Scientist: An aspartate flanked by two binder arginines stands out in this site on a YicC family protein from Chlorobiales.

The target sequence is: MIESMTGYGNGSCSDAGLHASAEIRSVNSRFIEISVKLPRQFSARELEVREFIRKELQRGKISVTVQLERDAGRDLPIRINVESVRAYAALLSELRTAAGIDEPIRLDHLLKFSEVFVSNEDADSGQDKEWSAVQKALMLSIHALKEMRRKEGEELLRDFQKRIHSIEETLDRVQALSQKTIDDVREKLRGRVREILVDESKISRERLELELVLLADKLDITEECVRFRSHNKFFLKTLMQDDSPGRKLNFLLQEQNREANTIAAKAQNADIAQAMVFVKEELEKIREQVQNIE

The starting minibinder is: MSKEERLEEILARRLRNFFEFVVSNEPFELSEEEIEELRRTEERYKRALRREFRRILREARSDRELAEKHSALVDMIHAMQRAFFRR

A model of the two together, with the target as the first chain:
């Protein structure tokens, strides 16, 4: 089953005040290219994410953005070192006494010592939970992207089938018109020869019949129509059965265009030539979409 | 080339074009054994068509009758081509 190379997916995970989200975008590219934007605390895991995405997606320019938010709350990255506060308060009290100053110790005095605050790095045990939430959001975004690519691939397949069917209906009409054109040319030539050869014997008119067979053969587009329908059948078969159809599909489109050109040139009929313009326009629409599948 | 030879060449050319198209457009999926079977089938049809064309040359009583019977042979070749691609 074909898939589109373009798409979008998002995923989110909310657990215990953590809100992880991931967005993933894919655009058409011949090669796999992965761009990952992770929260700063997980920048060391960028390569791990790249390799995971590479296992899930074969081609395309992939852009992933991951965000992690906490609920606004009291879990600050710093805390008060109560022992330091007590020590500095005592020190300031000694200084006051030694200097003979009768001023109370205030909060702004203590804040001059940055040592009253300490980092919560030793107590930060939640990073495994954060990574788990990020991984889940990432997995959901990848799943959503893959589902979108599959669904768009199904729509492309239906569009291809519709356009091929329209081309085959046009070929039906063209074959009938070709036969009528051949019959009309044959009768016109019989009439002109009869006018020129007033006393010509039946033998001369019978020899004309063989020349008309040769003319009909020159104008006959049956082989081209048969080949075109064979290409159509193989095109649809390739769409449904091949894993990497692009090269075969492009070859078949070239062959279909070649048959359309030959039909237009051989038929000597303006309506058939115009029908082949329509067919070539449909083939071009197909070709443009073939470049976006895998 | 006489007209009769040109009529025979139409039949031979259409048969040859068919088998060459099958070989050149199916080579990704055809084995050497399948190609050889197609060559044998082509030779068989060539002989049958030559035999039938020579029969209508002997039996046709007018160039119009010859033209009609020749067109029937062309129609038979086209029917064979269409049947092959319906598989």
């Amino acid at each position: 089953m074909i898939e589109s190379m373009t798409g979008y997916g998002n995923g989110s995970c909310s657990d215990a005040g953590l809100h992880a989200s991931a967005e993933i975008r894919s655009v058409n590219s011949r090669f796999i290219e992965i761009s990952v934007k992770l929260p700063r605390q997980f920048s060391a895991r960028e390569l791990e994410v790249r390799e995971f995405i590479r296992k899930e997606l074969q081609r395309g320019k992939i852009s992933v953005t991951v965000q992690l938010e906490r609920d606004a709350g009291r879990d600050l990255p710093i805390r008060i070192n109560v022992e330091s506060v007590r020590a500095y308060a005592a020190l300031l009290s000694e200084l006051r006494t030694a200097a003979g100053i009768d001023e109370p110790i205030r909060l702004d005095h203590l804040l001059k010592f940055s040592e009253v605050f300490v980092s919560n790095e030793d107590a930060d045990s939640g990073q495994d939970k954060e990574w788990s939430a990020v991984q889940k959001a990432l997995m959901l975004s990848i799943h959503a992207l893959k589902e979108m690519r599959r669904k768009e691939g199904e729509e492309l397949l239906r569009d291809f089938q519709k356009r091929i069917h329209s081309i085959e209906e046009t070929l039906d009409r063209v074959q009938a018109l070709s036969q009528k054109t051949i019959d009309d040319v044959r009768e016109k030539l019989r009439g002109r020869v009869r006018e020129i050869l007033v006393d010509e014997s039946k033998i001369s008119r019978e020899r004309l019949e063989l020349e008309l067979v040769l003319l009909a053969d020159k104008l006959d587009i049956t082989e081209e129509c048969v080949r075109f329908r064979s290409h159509n059948k193989f095109f649809l078969k390739t769409l449904m059965q091949d894993d990497s159809p692009g090269r075969k599909l492009n070859f078949l489109l070239q062959e279909q265009n070649r048959e359309a050109n030959t039909i237009a040139a051989k038929a000597q009929n303006a309506d058939i030539a115009q029908a082949m313009v329509f067919v070539k326009e449909e083939l071009e629409k197909i070709r443009e979409q073939v470049q976006n599948i895998e | 080339m006489s007209k009769e030879e040109r009529l025979e060449e139409i039949l031979a050319r259409r048969l040859r074009n068919f088998f060459e198209f099958v070989v050149s457009n199916e080579p990704f999926e055809l084995s050497e054994e399948e190609i050889e079977e197609l060559r044998r089938t082509e030779e068989r049809y060539k002989r049958a068509l030559r035999r039938e064309f020579r029969r209508i040359l002997r039996e046709a009583r007018s160039d119009r009758e010859l033209a009609e019977k020749h067109s029937a042979l062309v129609d038979m070749i086209h029917a064979m081509q269409r049947a092959f691609f319906r598989r």

How do they meet?

Colleague: All structures and binding outcomes here come from computation, not measurement. That aspartate is the target's D217, between an acidic patch (D220, E223) and a hydrophobic one (L210, V213, L214). The binder lays its first and third helices across them. Residues numbered up to 87 are the binder's here, and higher ones the target's. Each candidate is compared with the parent, the best design so far.

Scientist: What does N17R do in helix 1?

Colleague: It is expected to reduce affinity. Both side chains only graze the target's E223, while the binder's E4 and D63 gain salt bridges to R207, so the contacts don't explain the loss.

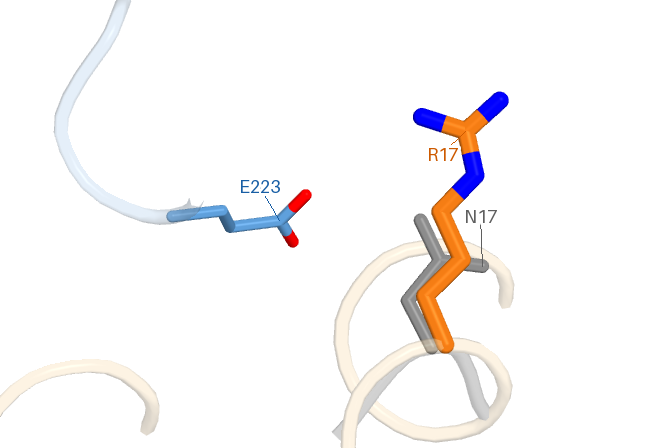
N17R beside E223, with the old side chain gray, the new one orange and target residues blue. Dashes in these pictures mark polar contacts in a single prediction; the text counts only contacts that most of the models share.

Scientist: And F28R, in a loop?

Colleague: That is a predicted loss. Neither residue keeps in contact with the target, so the cause is unclear.

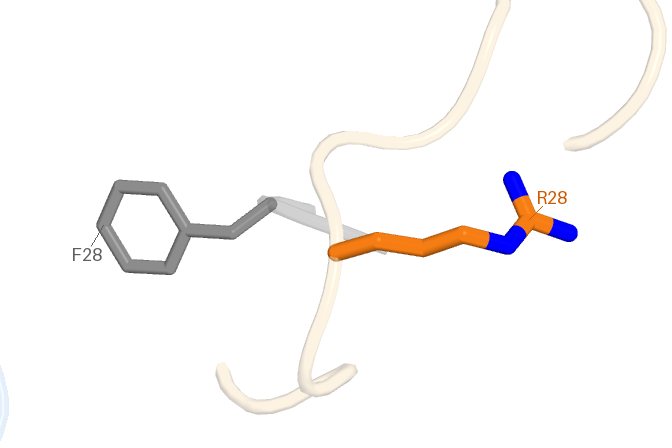
F28R, with no target residue near enough to draw.

Scientist: What about L7Q, in helix 1?

Colleague: It is predicted to be very harmful. L7 rests against the target's V213, and with glutamine the binder has no reliable placement. A polar amide probably suits that hydrophobic patch poorly.

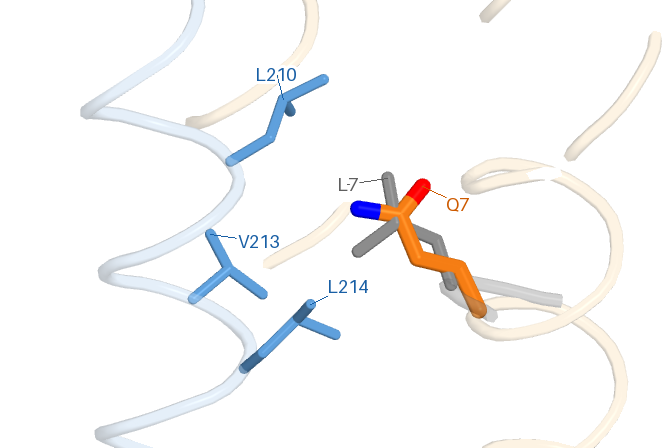
L7Q overlaid on the parent's pose, with target L210, V213 and L214.

Scientist: Further along that helix, F21I?

Colleague: A large predicted loss. The ring lies against the target's R227, S230 and H231, and the candidate cannot be placed with confidence. Isoleucine is also hydrophobic, so the ring's reach and flat face seem to matter.

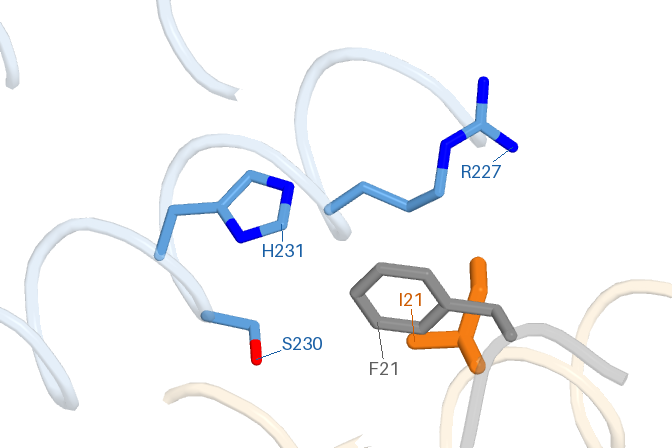
F21I overlaid on the parent's pose, with target R227, S230 and H231.

Scientist: How does R14E, also in helix 1, fare?

Colleague: It is expected to reduce affinity sharply. R14 forms salt bridges with the target's D217, D220 and E223. Glutamate is presumably repelled there, and no convincing complex emerges.

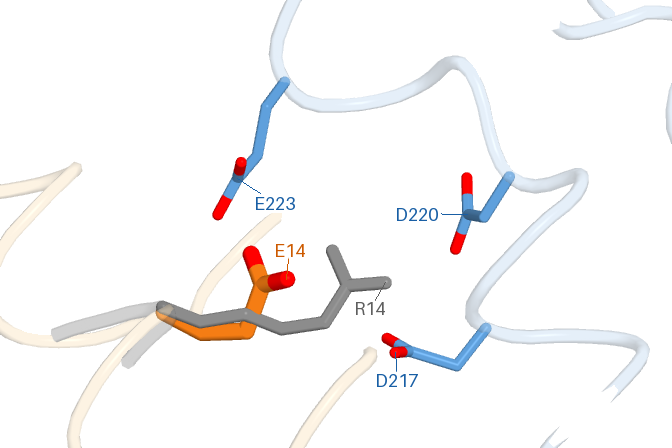
R14E overlaid on the parent's pose, with target D217, D220 and E223.

Scientist: Suppose helix 1 takes K3R, N17R and S24E together?

Colleague: The predicted loss is large. R3 keeps lysine's salt bridge to the target's E211, but loses its hydrogen bond to the R207 backbone and puts positive charge near that arginine. R17 now pairs with E223, and position 24 makes no lasting contact. Repulsion may contribute, but the blame can't be divided.

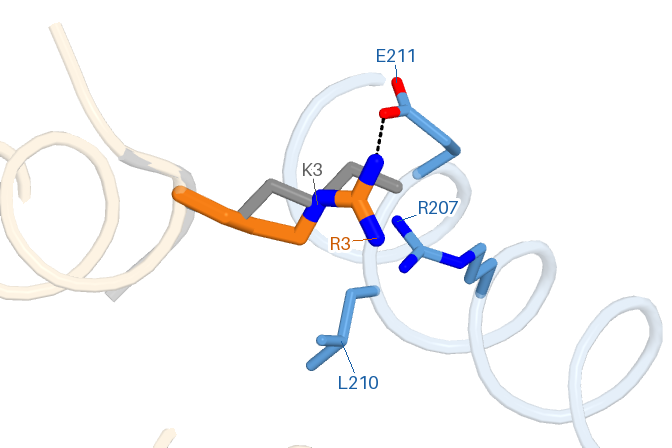
K3R with target R207, L210 and E211.

Scientist: And S24E and F28R with H70F, in helix 3?

Colleague: Together they are predicted to be very harmful. In the parent, H70 brushes the target's V213 and the other two lack stable contacts. The candidate has no dependable pose, and those sparse contacts don't say why.

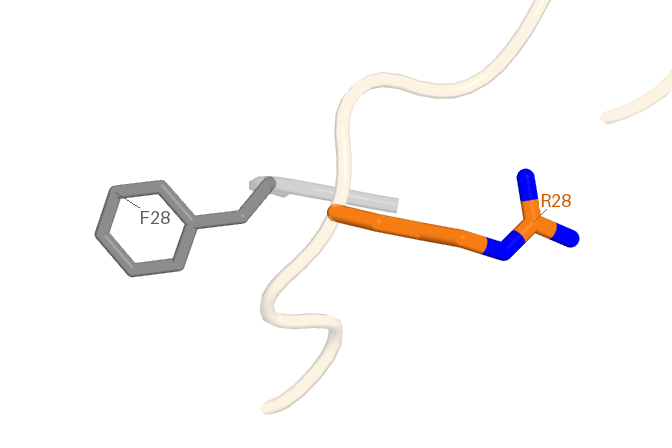
F28R overlaid on the parent's pose, with no target residue close enough to show.

Scientist: What about the loop change E29K?

Colleague: It is predicted to be harmless, but no gain, so the parent stays. Glutamate skims the target's K248, and lysine puts a like charge near it, apparently at little cost.

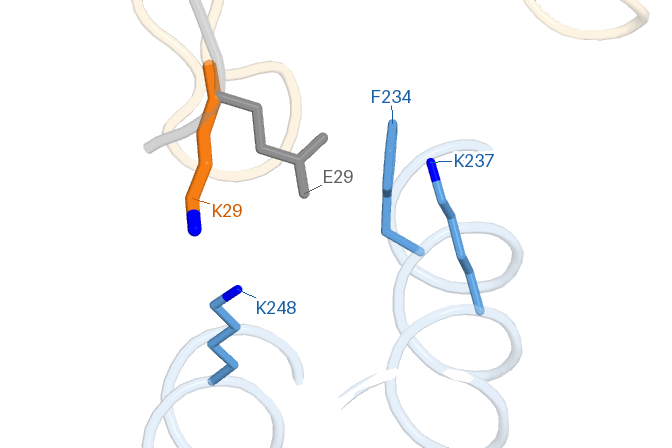
E29K with target F234, K237 and K248.

Scientist: How about I10P, F21A and R87K?

Colleague: They are expected to reduce affinity greatly. In the parent, I10 lies against the target's D217, F21 covers R227, S230 and H231, and the terminal R87 hydrogen-bonds through its backbone to K233. The candidate's placement is uncertain. Proline may disrupt helix 1 and alanine removes the ring, but neither effect is isolated.

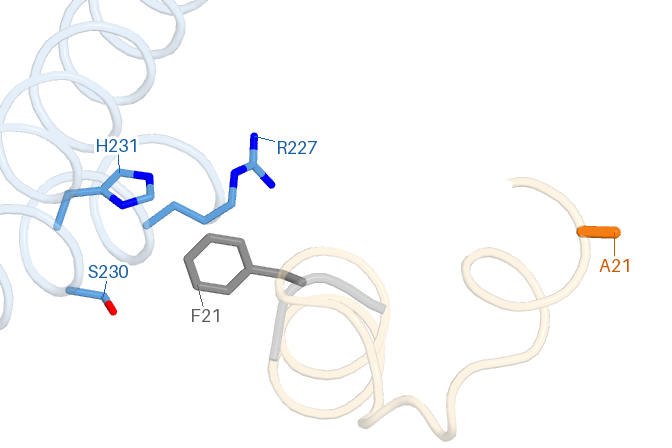
F21A overlaid on the parent's pose, with target R227, S230 and H231.

Scientist: And R13E, in helix 1?

Colleague: A large predicted loss. R13 makes a salt bridge with the target's D217, and reversing its charge leaves no trustworthy pose, probably because acid now faces acid.

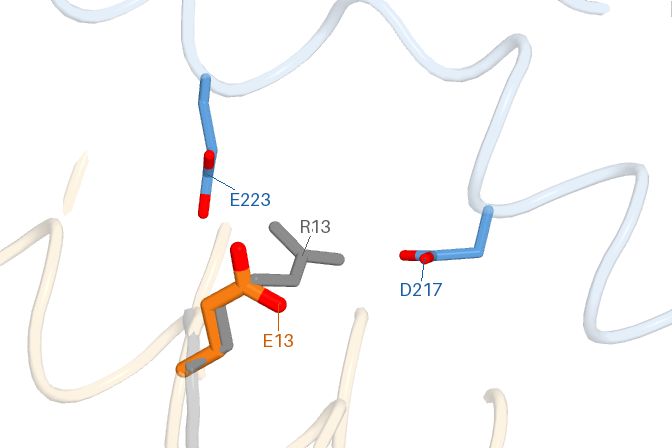
R13E overlaid on the parent's pose, with target D217 and E223.

Scientist: What comes of R6L, Y45L and R64E, one in each helix?

Colleague: The set is predicted to be very harmful. Position 6 still touches the target's L214, and position 45 has no steady contact either way. E64 stays against the target's E209 but loses arginine's salt bridge to it, a plausible cause that this candidate doesn't isolate.

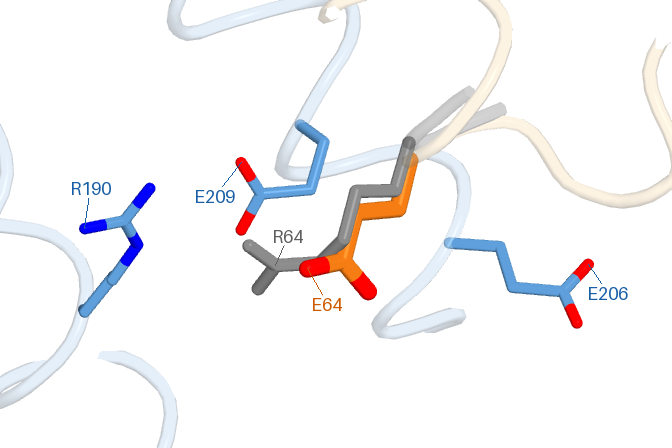
R64E with target R190, E206 and E209.

Scientist: What about S24E, E29S and Q81Y?

Colleague: They are expected to enhance affinity, and this candidate becomes the parent. In helix 3, Q81 only grazes the target's E223 and V226, whereas tyrosine lies against both and R227, hydrogen-bonding to the latter. E24 brushes F251 and R258, and S29 gives up a faint contact with K248. Among other shifts, the binder's E4 pairs with R207 and F85 leaves V226. Tyrosine's broad ring and hydroxyl offer a likely explanation, though the gain belongs to the set.

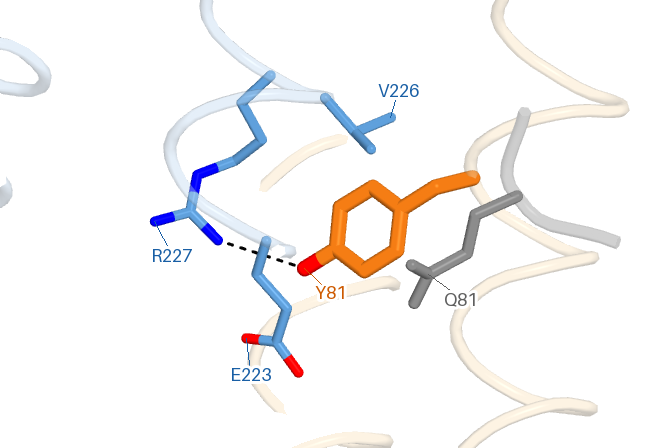
Q81Y with target E223, V226 and R227.

Scientist: On that parent, K3R, R13E and R14H?

Colleague: A large predicted loss. K3 pairs with the target's E211, and R13 and R14 with the acids around D217. The candidate finds no reliable placement, consistent with R13E alone, though the other changes may contribute.

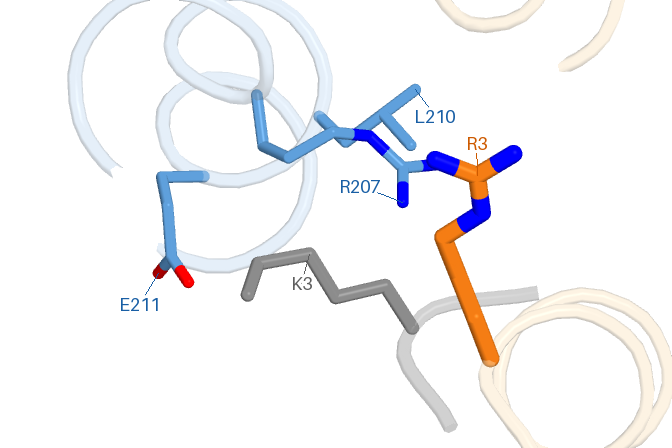
K3R overlaid on the parent's pose, with target R207, L210 and E211.

Scientist: And R86L, in the tail after helix 3?

Colleague: It is predicted to be helpful and is carried forward. Arginine hardly reaches the target's K233, while leucine settles against V226, R229 and S230. A nonpolar side chain probably suits a valine among basic residues better than another positive charge does. Elsewhere, the binder's L7 gains contact with L214, and R14 trades its D220 salt bridge for a hydrogen bond to the D217 backbone.

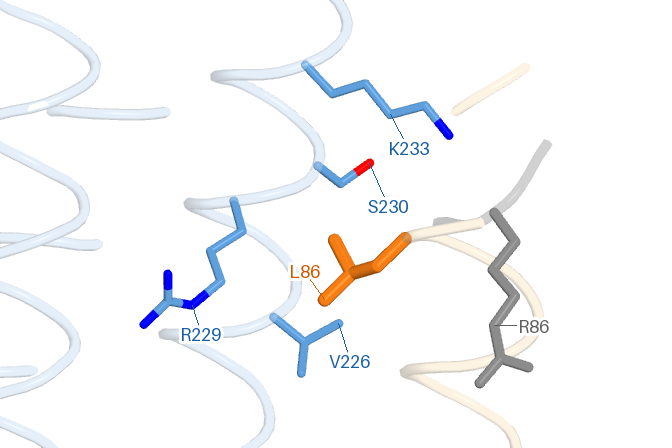
R86L with target V226, R229, S230 and K233.

Scientist: What does I10T do in helix 1?

Colleague: It is expected to reduce affinity. Both residues touch the target's D217, but R14 swaps that backbone bond for D220 again, and the binder's N17 loses a hydrogen bond to E223. Despite added contacts with L210 and V213, the smaller, polar threonine may seat the helix less well.

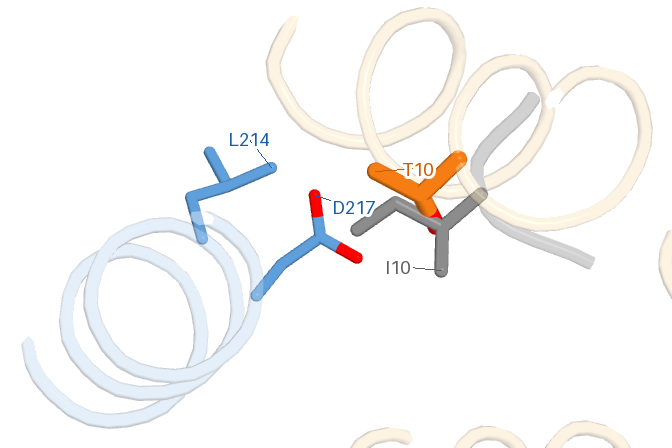
I10T with target L214 and D217.

Scientist: And R64H, in helix 3?

Colleague: That is a predicted loss. Arginine forms a salt bridge with the target's E209, which histidine scarcely touches. The bridge seems to outweigh arginine's closeness to the target's positive R190.

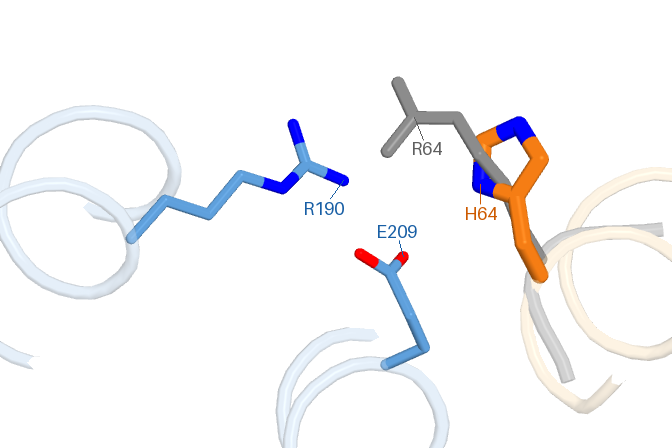
R64H with target R190 and E209.

Scientist: How do R14E, N25Y and R82W fare?

Colleague: They are predicted to be very harmful. In the parent, R14 pairs with the target's D217 and E223, N25 in helix 1 hydrogen-bonds to S230 and touches F234, and R82 in helix 3 skims Q175, T222 and V226. No credible complex emerges. R14E could suffice, given its result alone, so the others can't be judged.

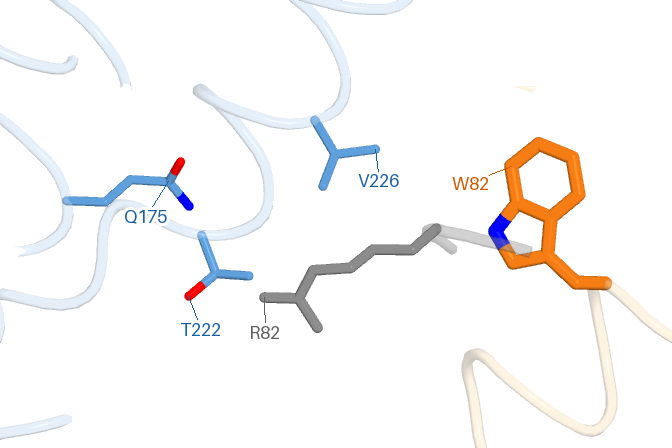
R82W overlaid on the parent's pose, with target Q175, T222 and V226.

Scientist: Which design comes out best?

Colleague: The one carrying S24E, E29S, Q81Y and R86L, a large predicted gain over the start, with a confidently modelled interface.

Its sequence is: MSKEERLEEILARRLRNFFEFVVENEPFSLSEEEIEELRRTEERYKRALRREFRRILREARSDRELAEKHSALVDMIHAMYRAFFLR

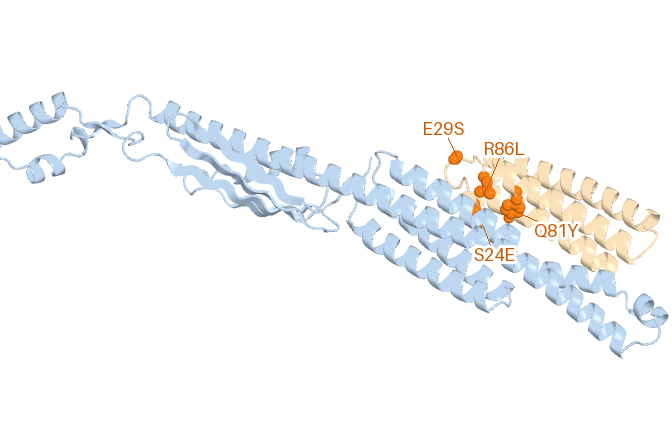
The final complex, with the target pale blue, the binder pale orange and side chains that differ from the start as orange spheres.

Scientist: So what does this target want from a binder?

Colleague: The predictions favor arginines at binder positions 13 and 14, facing the acids around D217, and at 64, facing E209. They favor hydrophobic L7 against V213 and L214, isoleucine over threonine at 10, and an aromatic ring at 21. Around the target's V226, they prefer leucine at 86 and probably tyrosine at 81. They disfavor acids at 13 or 14, a polar residue at 7, isoleucine at 21 and histidine at 64. Positive charge seems useful only where well placed, since arginine at 17 or 28 is expected to reduce affinity.